# Designing a minibinder for an Acinetobacter KTSC domain-containing protein

Target, a KTSC domain-containing protein from Acinetobacter (possibly one domain of it): MNEDLLTLRLAVQNALLGYTTHELRAVYVKISNKIIYLTMIFDGEISEYWSEIAPEIGTEIISHFSNHSIHENFMRKDYPEKLNFPDFICVYKRYEK

Starting minibinder: GLEELLEKMKEEAEEAIEEIREAAEKYREKREAIEESGEGSEEELRELARRFVRRVLYILLQSHNRQANMVEDFIEEEAANQ

Folding the sequences together gives this model.
């Protein structure tokens, strides 16, 4: 198992503690060329709250890597739209019925 | 080579400064809007300033890590050429 991916999964899960809101459906990650791609999927309008805390989440994640940068992508895909991100690893998913 | 490394590092630093300028412009716009509304509290202005500082620090951390990667790549290239 890739140690960078293990570190990334734990770092993202830790960074999300205390920040998640009910509209956050899922979080997907991958690493490519020393860039961490963080994709966050929302149900409904993406509030300014998320743009305001993005530096805190990003800083917490990349602090575990000495030579990686992060690209944060916030997308709206309302429930019940199916989520399909085949090249990413899912690290958070809210309860959905 | 070394000169190429230094040029790449300079370019990255310049991009970070431009991102900071953009963040500073947004900060000034929001501050002015709060002041013009007449509803601005000291707490609201302080929170706005804190978010701006955090944005700047995030930009600098990203830039630092990108430059560290450039230095590591240079070292690896030098070792491969021996």
């Amino acid at each position: 198992m890739n140690e960078d991916l293990l570190t990334l999964r734990l770092a993202v899960q830790n960074a999300l503690l205390g920040y998640t809101t009910h509209e956050l459906r899922a979080v997907y990650v991958k690493i490519s060329n020393k860039i961490i791609y963080l994709t966050m999927i929302f149900d409904g309008e993406i509030s300014e709250y998320w743009s305001e805390i993005a530096p805190e989440i990003g800083t917490e994640i990349i602090s575990h890597f000495s030579n990686h940068s992060i690209h944060e992508n916030f997308m709206r895909k309302d429930y019940p739209e199916k989520l399909n991100f085949p090249d990413f690893i899912c690290v958070y998913k809210r309860y959905e019925k | 080579g070394l000169e190429e490394l230094l040029e790449k590092m300079k370019e990255e630093a310049e991009e970070a400064i431009e991102e900071i300028r953009e963040a500073a412009e947004k900060y000034r716009e929001k501050r002015e809007a709060i002041e013009e509304s007449g509803e601005g509290s000291e707490e609201e202005l302080r929170e706005l300033a804190r978010r701006f500082v955090r944005r700047v620090l995030y930009i600098l951390l990203q830039s630092h890590n990108r430059q560290a990667n450039m230095v590591e790549d240079f070292i690896e290239e030098e070792a491969a050429n021996q």

All structures here are computed, and every verdict on binding is a prediction rather than a measurement.

## 1. What does Tyr58→Arg + Asn65→Arg do?

On the binder's second helix, Tyr58 lies against target Pro55, Gly58, Thr59 and Ile70 and hydrogen-bonds to target Glu72. Binder Asn65 hydrogen-bonds to the target backbone at Phe65 and His68.

The pair is predicted to destabilize the complex severely, leaving no reliable binding position. Long, charged arginines probably suit neither the largely nonpolar patch nor the close backbone contacts.

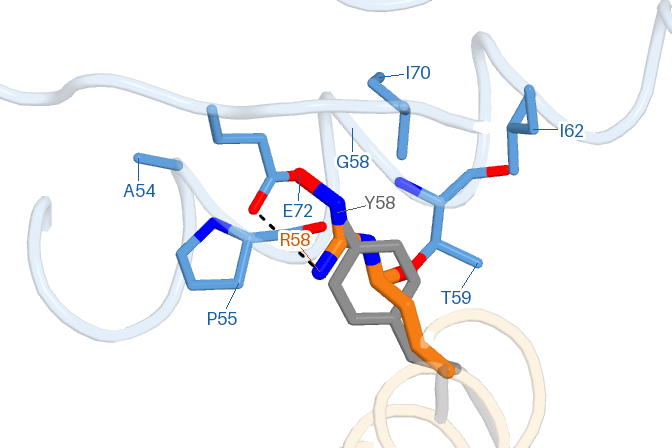
Tyr58→Arg near target Pro55, Gly58, Thr59 and Ile70, with the old side chain gray, the new one orange and target residues blue. In every panel, a dashed line is a polar contact in that particular model; a bond that most other predictions lack is treated as absent in the text.

## 2. How does Tyr58→Arg + Asn69→Met fare?

The same tyrosine changes, now alongside binder Asn69, which touches target Lys34.

This is a far poorer predicted binder, with an uncertain placement. Arg58, shared with step 1, is the likelier cause, though neither mutation is tested alone.

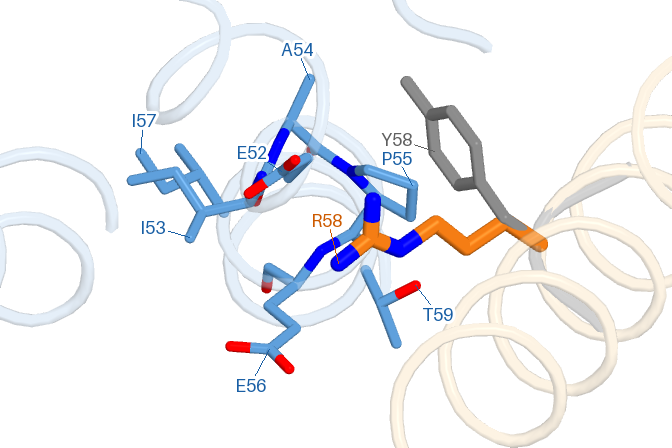
Tyr58→Arg near target Pro55, Glu56 and Thr59, overlaid on the earlier design's pose.

## 3. What follows from Leu61→Val + Asn65→Lys?

Binder Leu61 rests against Thr59 and Ile62 on a target helix, while Asn65 bonds to the adjoining loop.

Binding is predicted to diminish sharply, and no convincing complex forms. Valine may fall short of the helix, and lysine cannot both donate and accept hydrogen bonds as an amide does.

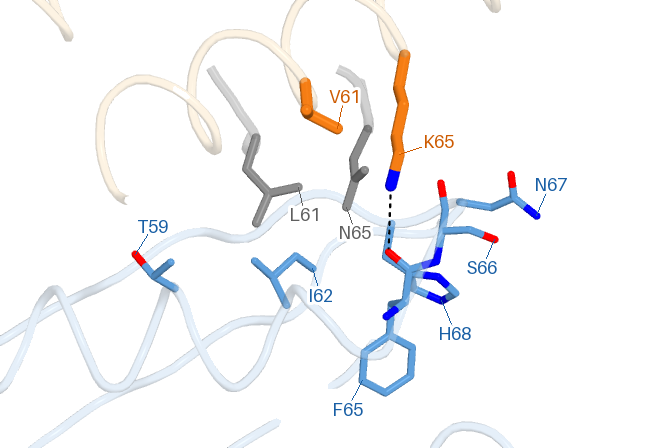
Leu61→Val + Asn65→Lys near target Thr59, Ile62, Phe65 and His68.

## 4. What about Arg54→Lys + Gln62→Asn?

Binder Arg54 forms a salt bridge with target Glu56. Binder Gln62 touches target Ile62, Ser69 and Ile70, hydrogen-bonding to the Ile70 backbone.

The pair comes out ahead in the prediction and becomes the best design so far. Lys54 touches Glu56 without the salt bridge, and Asn62 keeps the backbone bond and the Ser69 contact. Binder Tyr58 trades contact with target Ile70 for target Glu72, and Leu61 loses Thr59. A shorter amide may fit the target strand better, but these contacts do not clearly explain the gain.

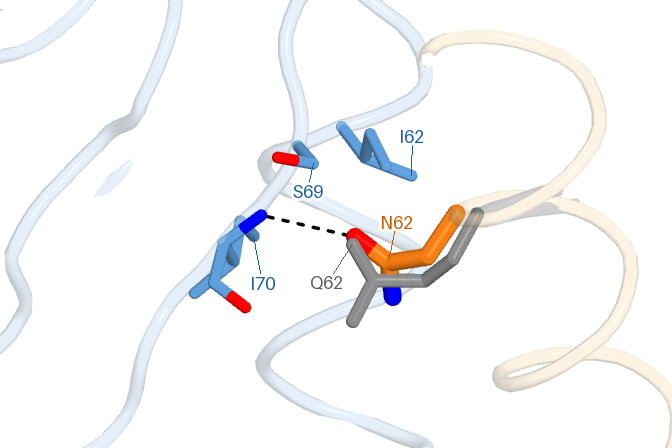
Gln62→Asn beside target Ile62, Ser69 and Ile70.

## 5. Where does Arg51→Ile + Ala68→Asn lead?

Binder Arg51 lies against target Glu52, and binder Ala68 only grazes target Ser66.

The mutations are predicted to stabilize the complex, and both carry forward. Ile51 still touches Glu52, while Asn68 hydrogen-bonds to target Asn67 and the Ser66 backbone. This new grip on the loop may account for the gain, although Ile51 could contribute.

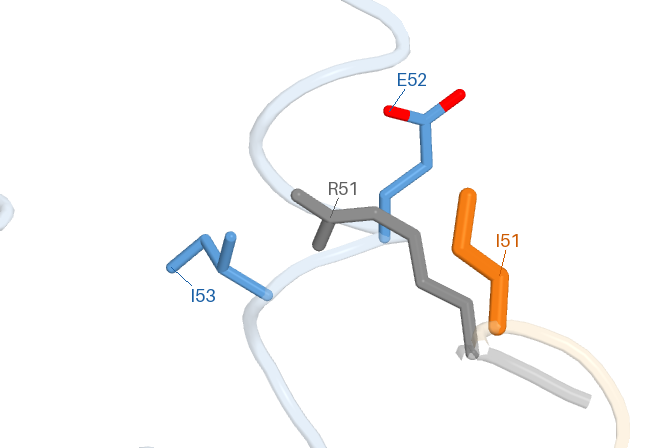
Arg51→Ile beside target Glu52 and Ile53.

## 6. What does Leu61→Tyr + Asn65→Asp change?

Binder Leu61 now touches only target Ile62, and Asn65 retains its backbone bonds to the target loop.

The pair is predicted to be highly damaging, with no dependable docking. Tyrosine may crowd the helix. Aspartate has asparagine's shape but lacks the side-chain NH₂ that can donate to backbone carbonyls.

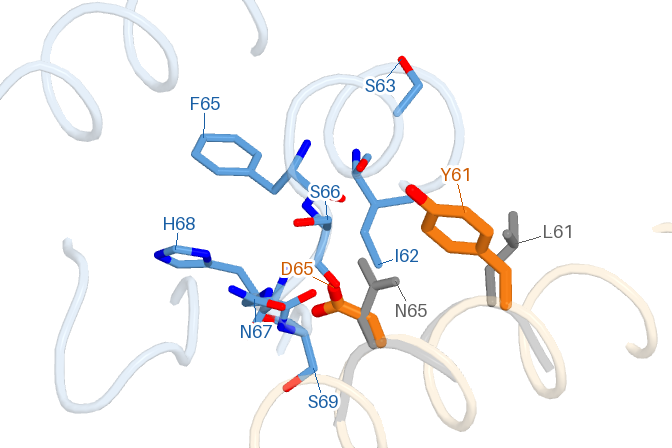
Leu61→Tyr + Asn65→Asp near target Ile62, Phe65 and His68, overlaid on the earlier pose.

## 7. How does Asn62→Glu + Glu72→Ala compare?

Binder Asn62 touches target Ser69 and bonds to the Ile70 backbone. Binder Glu72 hydrogen-bonds to target Asn67.

The variant falls far behind in the prediction, and its position is unresolved. Glutamate probably cannot replace the hydrogen-bond donor that both glutamine and asparagine offer, and alanine's side chain cannot bond to Asn67.

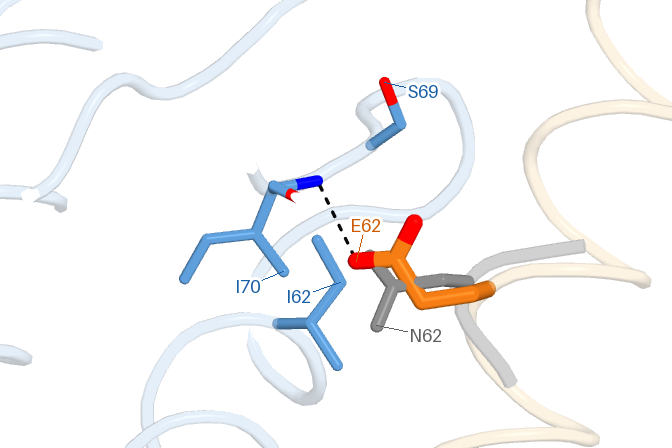
Asn62→Glu beside target Ile62, Ser69 and Ile70.

## 8. What happens with Arg55→Lys + Tyr58→His?

Binder Arg55 lies along target Pro55 and hydrogen-bonds to the Ser51 backbone. Binder Tyr58 touches target Pro55, Gly58 and Glu72, bonding to the last.

The result is a poorer predicted binder and is set aside. Lys55 loses the backbone bond and only brushes Pro55. His58 touches Pro55, Gly58 and Ile70 and keeps the Glu72 bond, but its smaller, more polar ring may cover this patch less well.

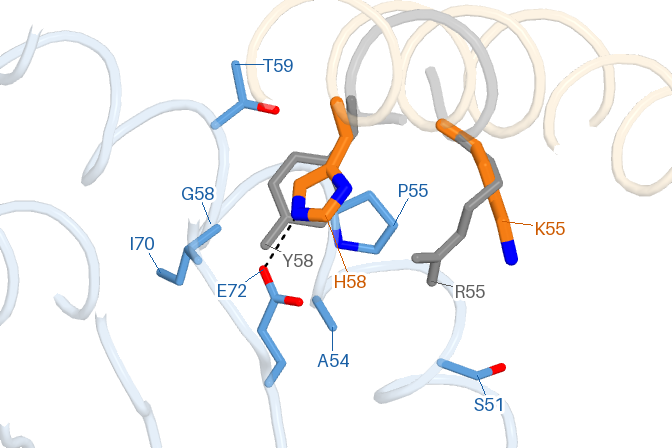
Arg55→Lys + Tyr58→His near target Ser51, Pro55, Ile70 and Glu72.

## 9. What comes of Tyr58→Phe + Asn69→Lys?

Binder Tyr58 bonds to target Glu72 through its hydroxyl, and binder Asn69 touches target Lys34.

The pair is predicted to boost binding and becomes the best design so far. Phe58 gives up Glu72 but contacts target Pro55, Gly58, Thr59, Ile62 and Ile70. Lys69 keeps the Lys34 contact and hydrogen-bonds to target Asn33. Binder Leu61 regains Thr59, Asn65 adds a bond to the target's Ile62 backbone, and Asn68 rests against Asn67. Losing the hydroxyl may let the ring settle more snugly, though either mutation could drive the gain.

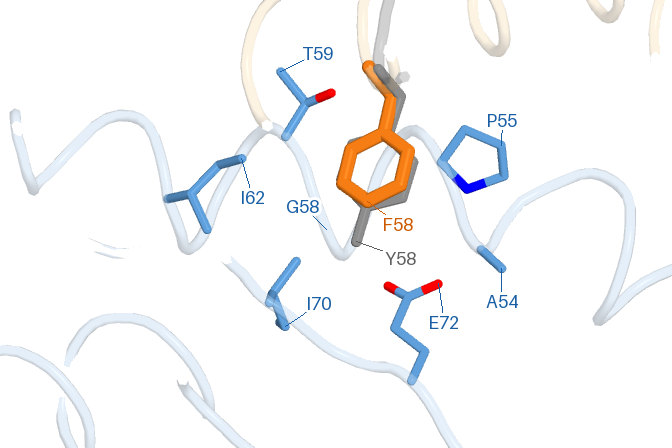
Tyr58→Phe among target Pro55, Gly58, Thr59, Ile62, Ile70 and Glu72.

## 10. What does Arg55→Asp + Glu72→Pro do?

Binder Arg55 contacts target Ser51 and Pro55, and binder Glu72 bonds to target Asn67.

The complex is predicted to be strongly destabilized, with no trustworthy arrangement. Aspartate may be repelled by the acidic target helix, and proline may distort the binder's own helix.

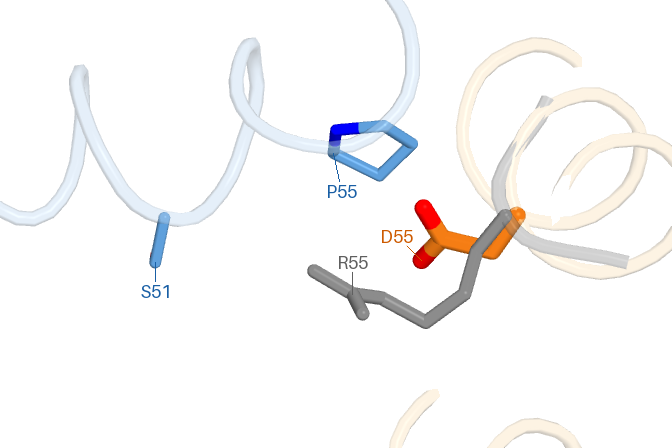
Arg55→Asp near target Ser51 and Pro55, overlaid on the earlier pose.

## 11. How does Arg55→Glu + Leu61→Ala fare?

Binder Arg55, with its bond to the target's Ser51 backbone, now changes alongside Leu61, which covers target Thr59 and Ile62.

Predicted binding diminishes greatly, and the binder finds no definite seat. Charge repulsion is again plausible, and alanine would remove most of leucine's hydrophobic surface.

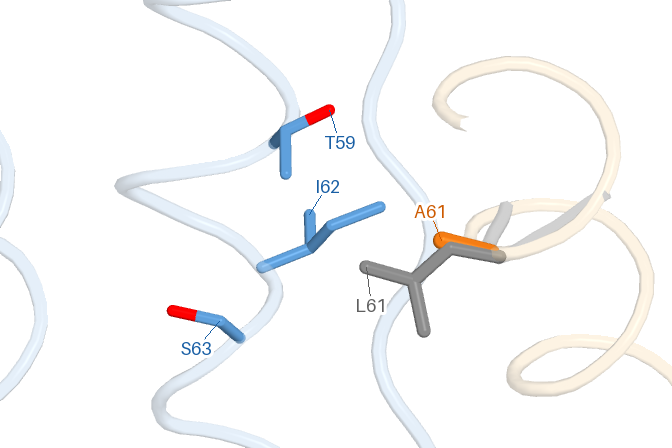
Leu61→Ala near target Thr59, Ile62 and Ser63, overlaid on the earlier pose.

## 12. What about Arg55→Lys + Arg66→Lys?

Binder Arg55 meets target Ser51 and Pro55, while binder Arg66 leans against target Ser69.

The pair is predicted to be tolerated, finishing about level, so the best design so far stays. Lys55 still touches Pro55 and Lys66 still touches Ser69. The lost Ser51 bond appears dispensable, which points toward His58 as the trouble in step 8.

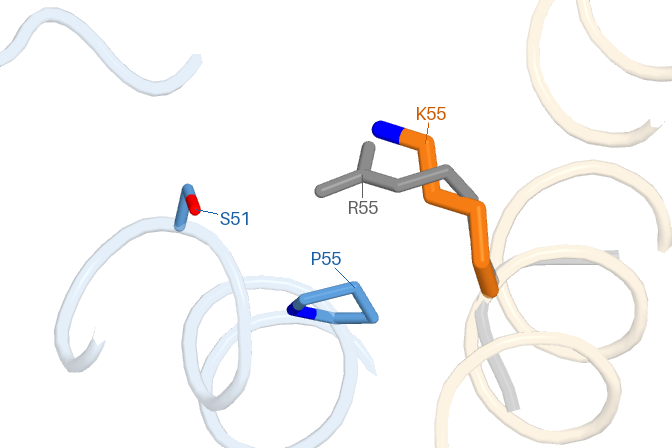
Arg55→Lys beside target Ser51 and Pro55.

## 13. What follows from Lys30→Phe + Asn65→Ile?

Lys30, on the binder's first helix, forms a salt bridge with target Glu48. Binder Asn65 bonds to the target backbone at Ile62, Phe65 and His68.

This is a much poorer predicted binder, with no credible placement. Neither nonpolar side chain can supply those interactions. Every replacement of Asn65 tried accompanies a large loss, suggesting that its small amide matters.

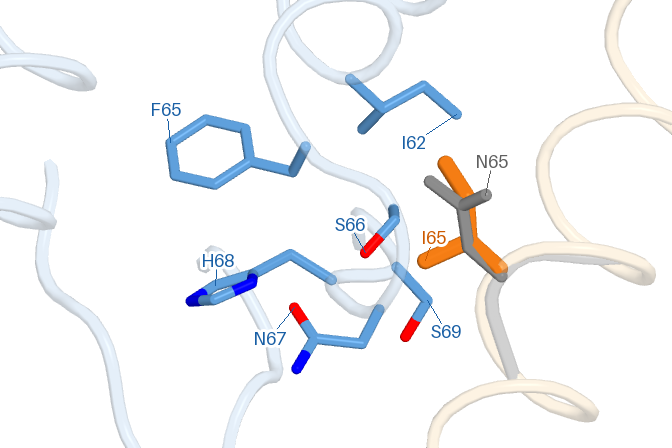
Asn65→Ile near target Ile62, Phe65 and His68, overlaid on the earlier pose.

## 14. Where does Arg50→Thr + Phe58→Tyr lead?

In the best design so far, binder Arg50 forms a salt bridge with target Glu56, and Phe58 spans the patch from target Pro55 to Ile70.

The variant comes out behind in the prediction. Thr50 makes no lasting target contact. Tyr58 regains target Glu72 but loses Thr59 and Ile70, and binder Asn65 loses its Ile62 backbone bond. This fits a preference for phenylalanine, though the missing salt bridge may also matter.

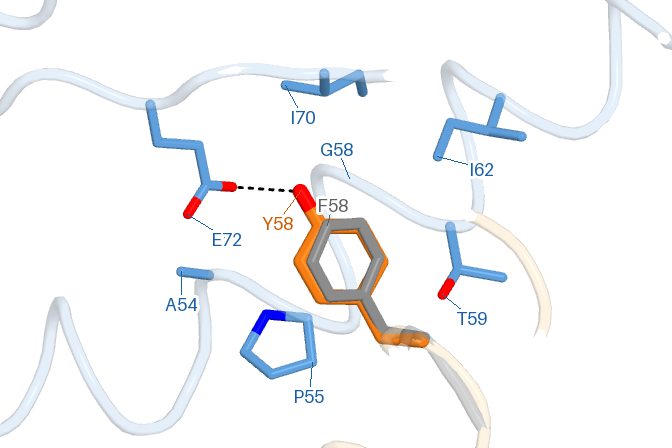
Phe58→Tyr among target Pro55, Thr59, Ile62, Ile70 and Glu72.

## 15. What does Ile51→Asn + Glu72→Tyr change?

Binder Ile51 touches target Glu52, and binder Glu72 bonds to target Asn67.

Predicted binding is essentially unchanged, and the pair is not carried forward. Asn51 only skims Glu52, while Tyr72 touches Asn67 without a hydrogen bond. Both positions seem forgiving here, so losing that bond is unlikely to explain steps 7 and 10.

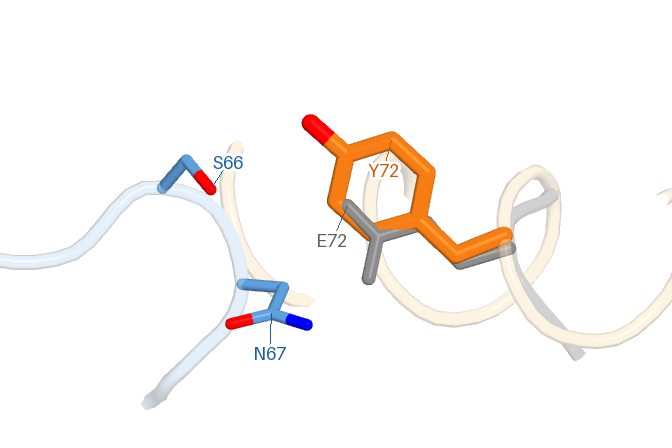
Glu72→Tyr beside target Ser66 and Asn67.

## 16. How does Arg50→Leu + Leu61→His compare?

Binder Arg50 pairs with target Glu56, and Leu61 sits against target Thr59 and Ile62.

The mutations are predicted to be very damaging, leaving the binding position unclear. Leu50 cannot form the salt bridge, and a polar histidine ring probably fits the helix poorly. The milder loss in step 14, which also removes Arg50, casts suspicion on His61.

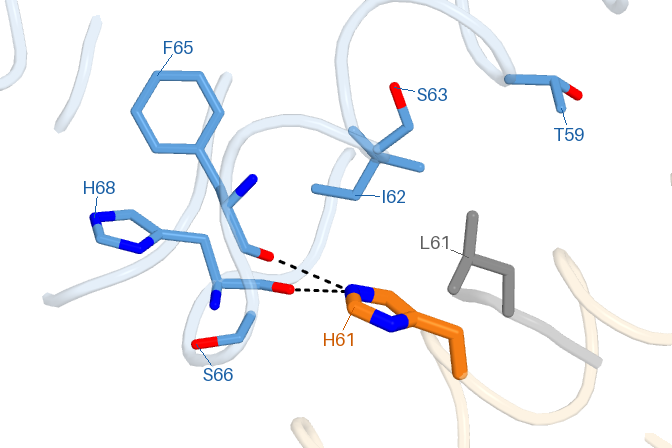
Leu61→His near target Thr59, Ile62 and Ser63.

## What this target wants from a binder

The best design overall comes from step 9 and carries Arg51→Ile + Arg54→Lys + Tyr58→Phe + Gln62→Asn + Ala68→Asn + Asn69→Lys. It is a far better predicted binder than the start, with a confidently modelled interface.

Final sequence: GLEELLEKMKEEAEEAIEEIREAAEKYREKREAIEESGEGSEEELRELARIFVKRVLFILLNSHNRQNKMVEDFIEEEAANQ

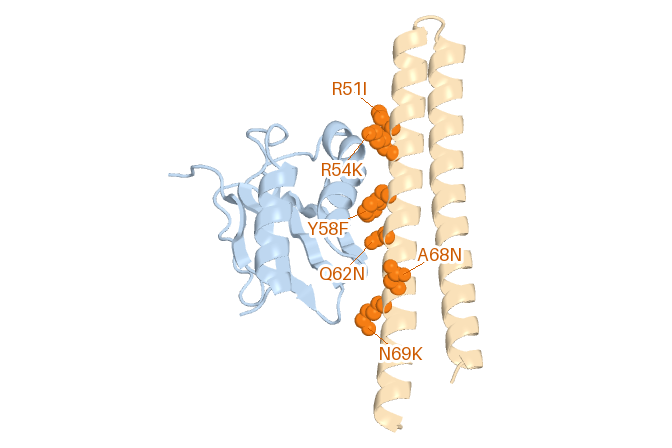
The final complex, with the target pale blue, the binder pale orange and side chains that differ from the start as orange spheres.

Because mutations come in pairs, individual preferences remain inferences. The predictions favor a hydrophobic center on the binder's second helix: Phe58 over target Pro55, Gly58, Thr59, Ile62 and Ile70, and Leu61 against target Thr59 and Ile62. Beside it, they favor small amides that bond to the target backbone, especially binder Asn65, flanked by Asn62 and Asn68.

Around the edges, the favored design places binder Lys30 and Arg50 against target Glu48 and Glu56, and Lys69 against target Asn33. Either arginine or lysine appears acceptable at binder positions 55 and 66, and positions 51 and 72 allow some variety.

The predictions argue against acidic residues at binder positions 55, 62 and 65, arginine or histidine at 58, proline at 72, and replacing Leu61 or Asn65.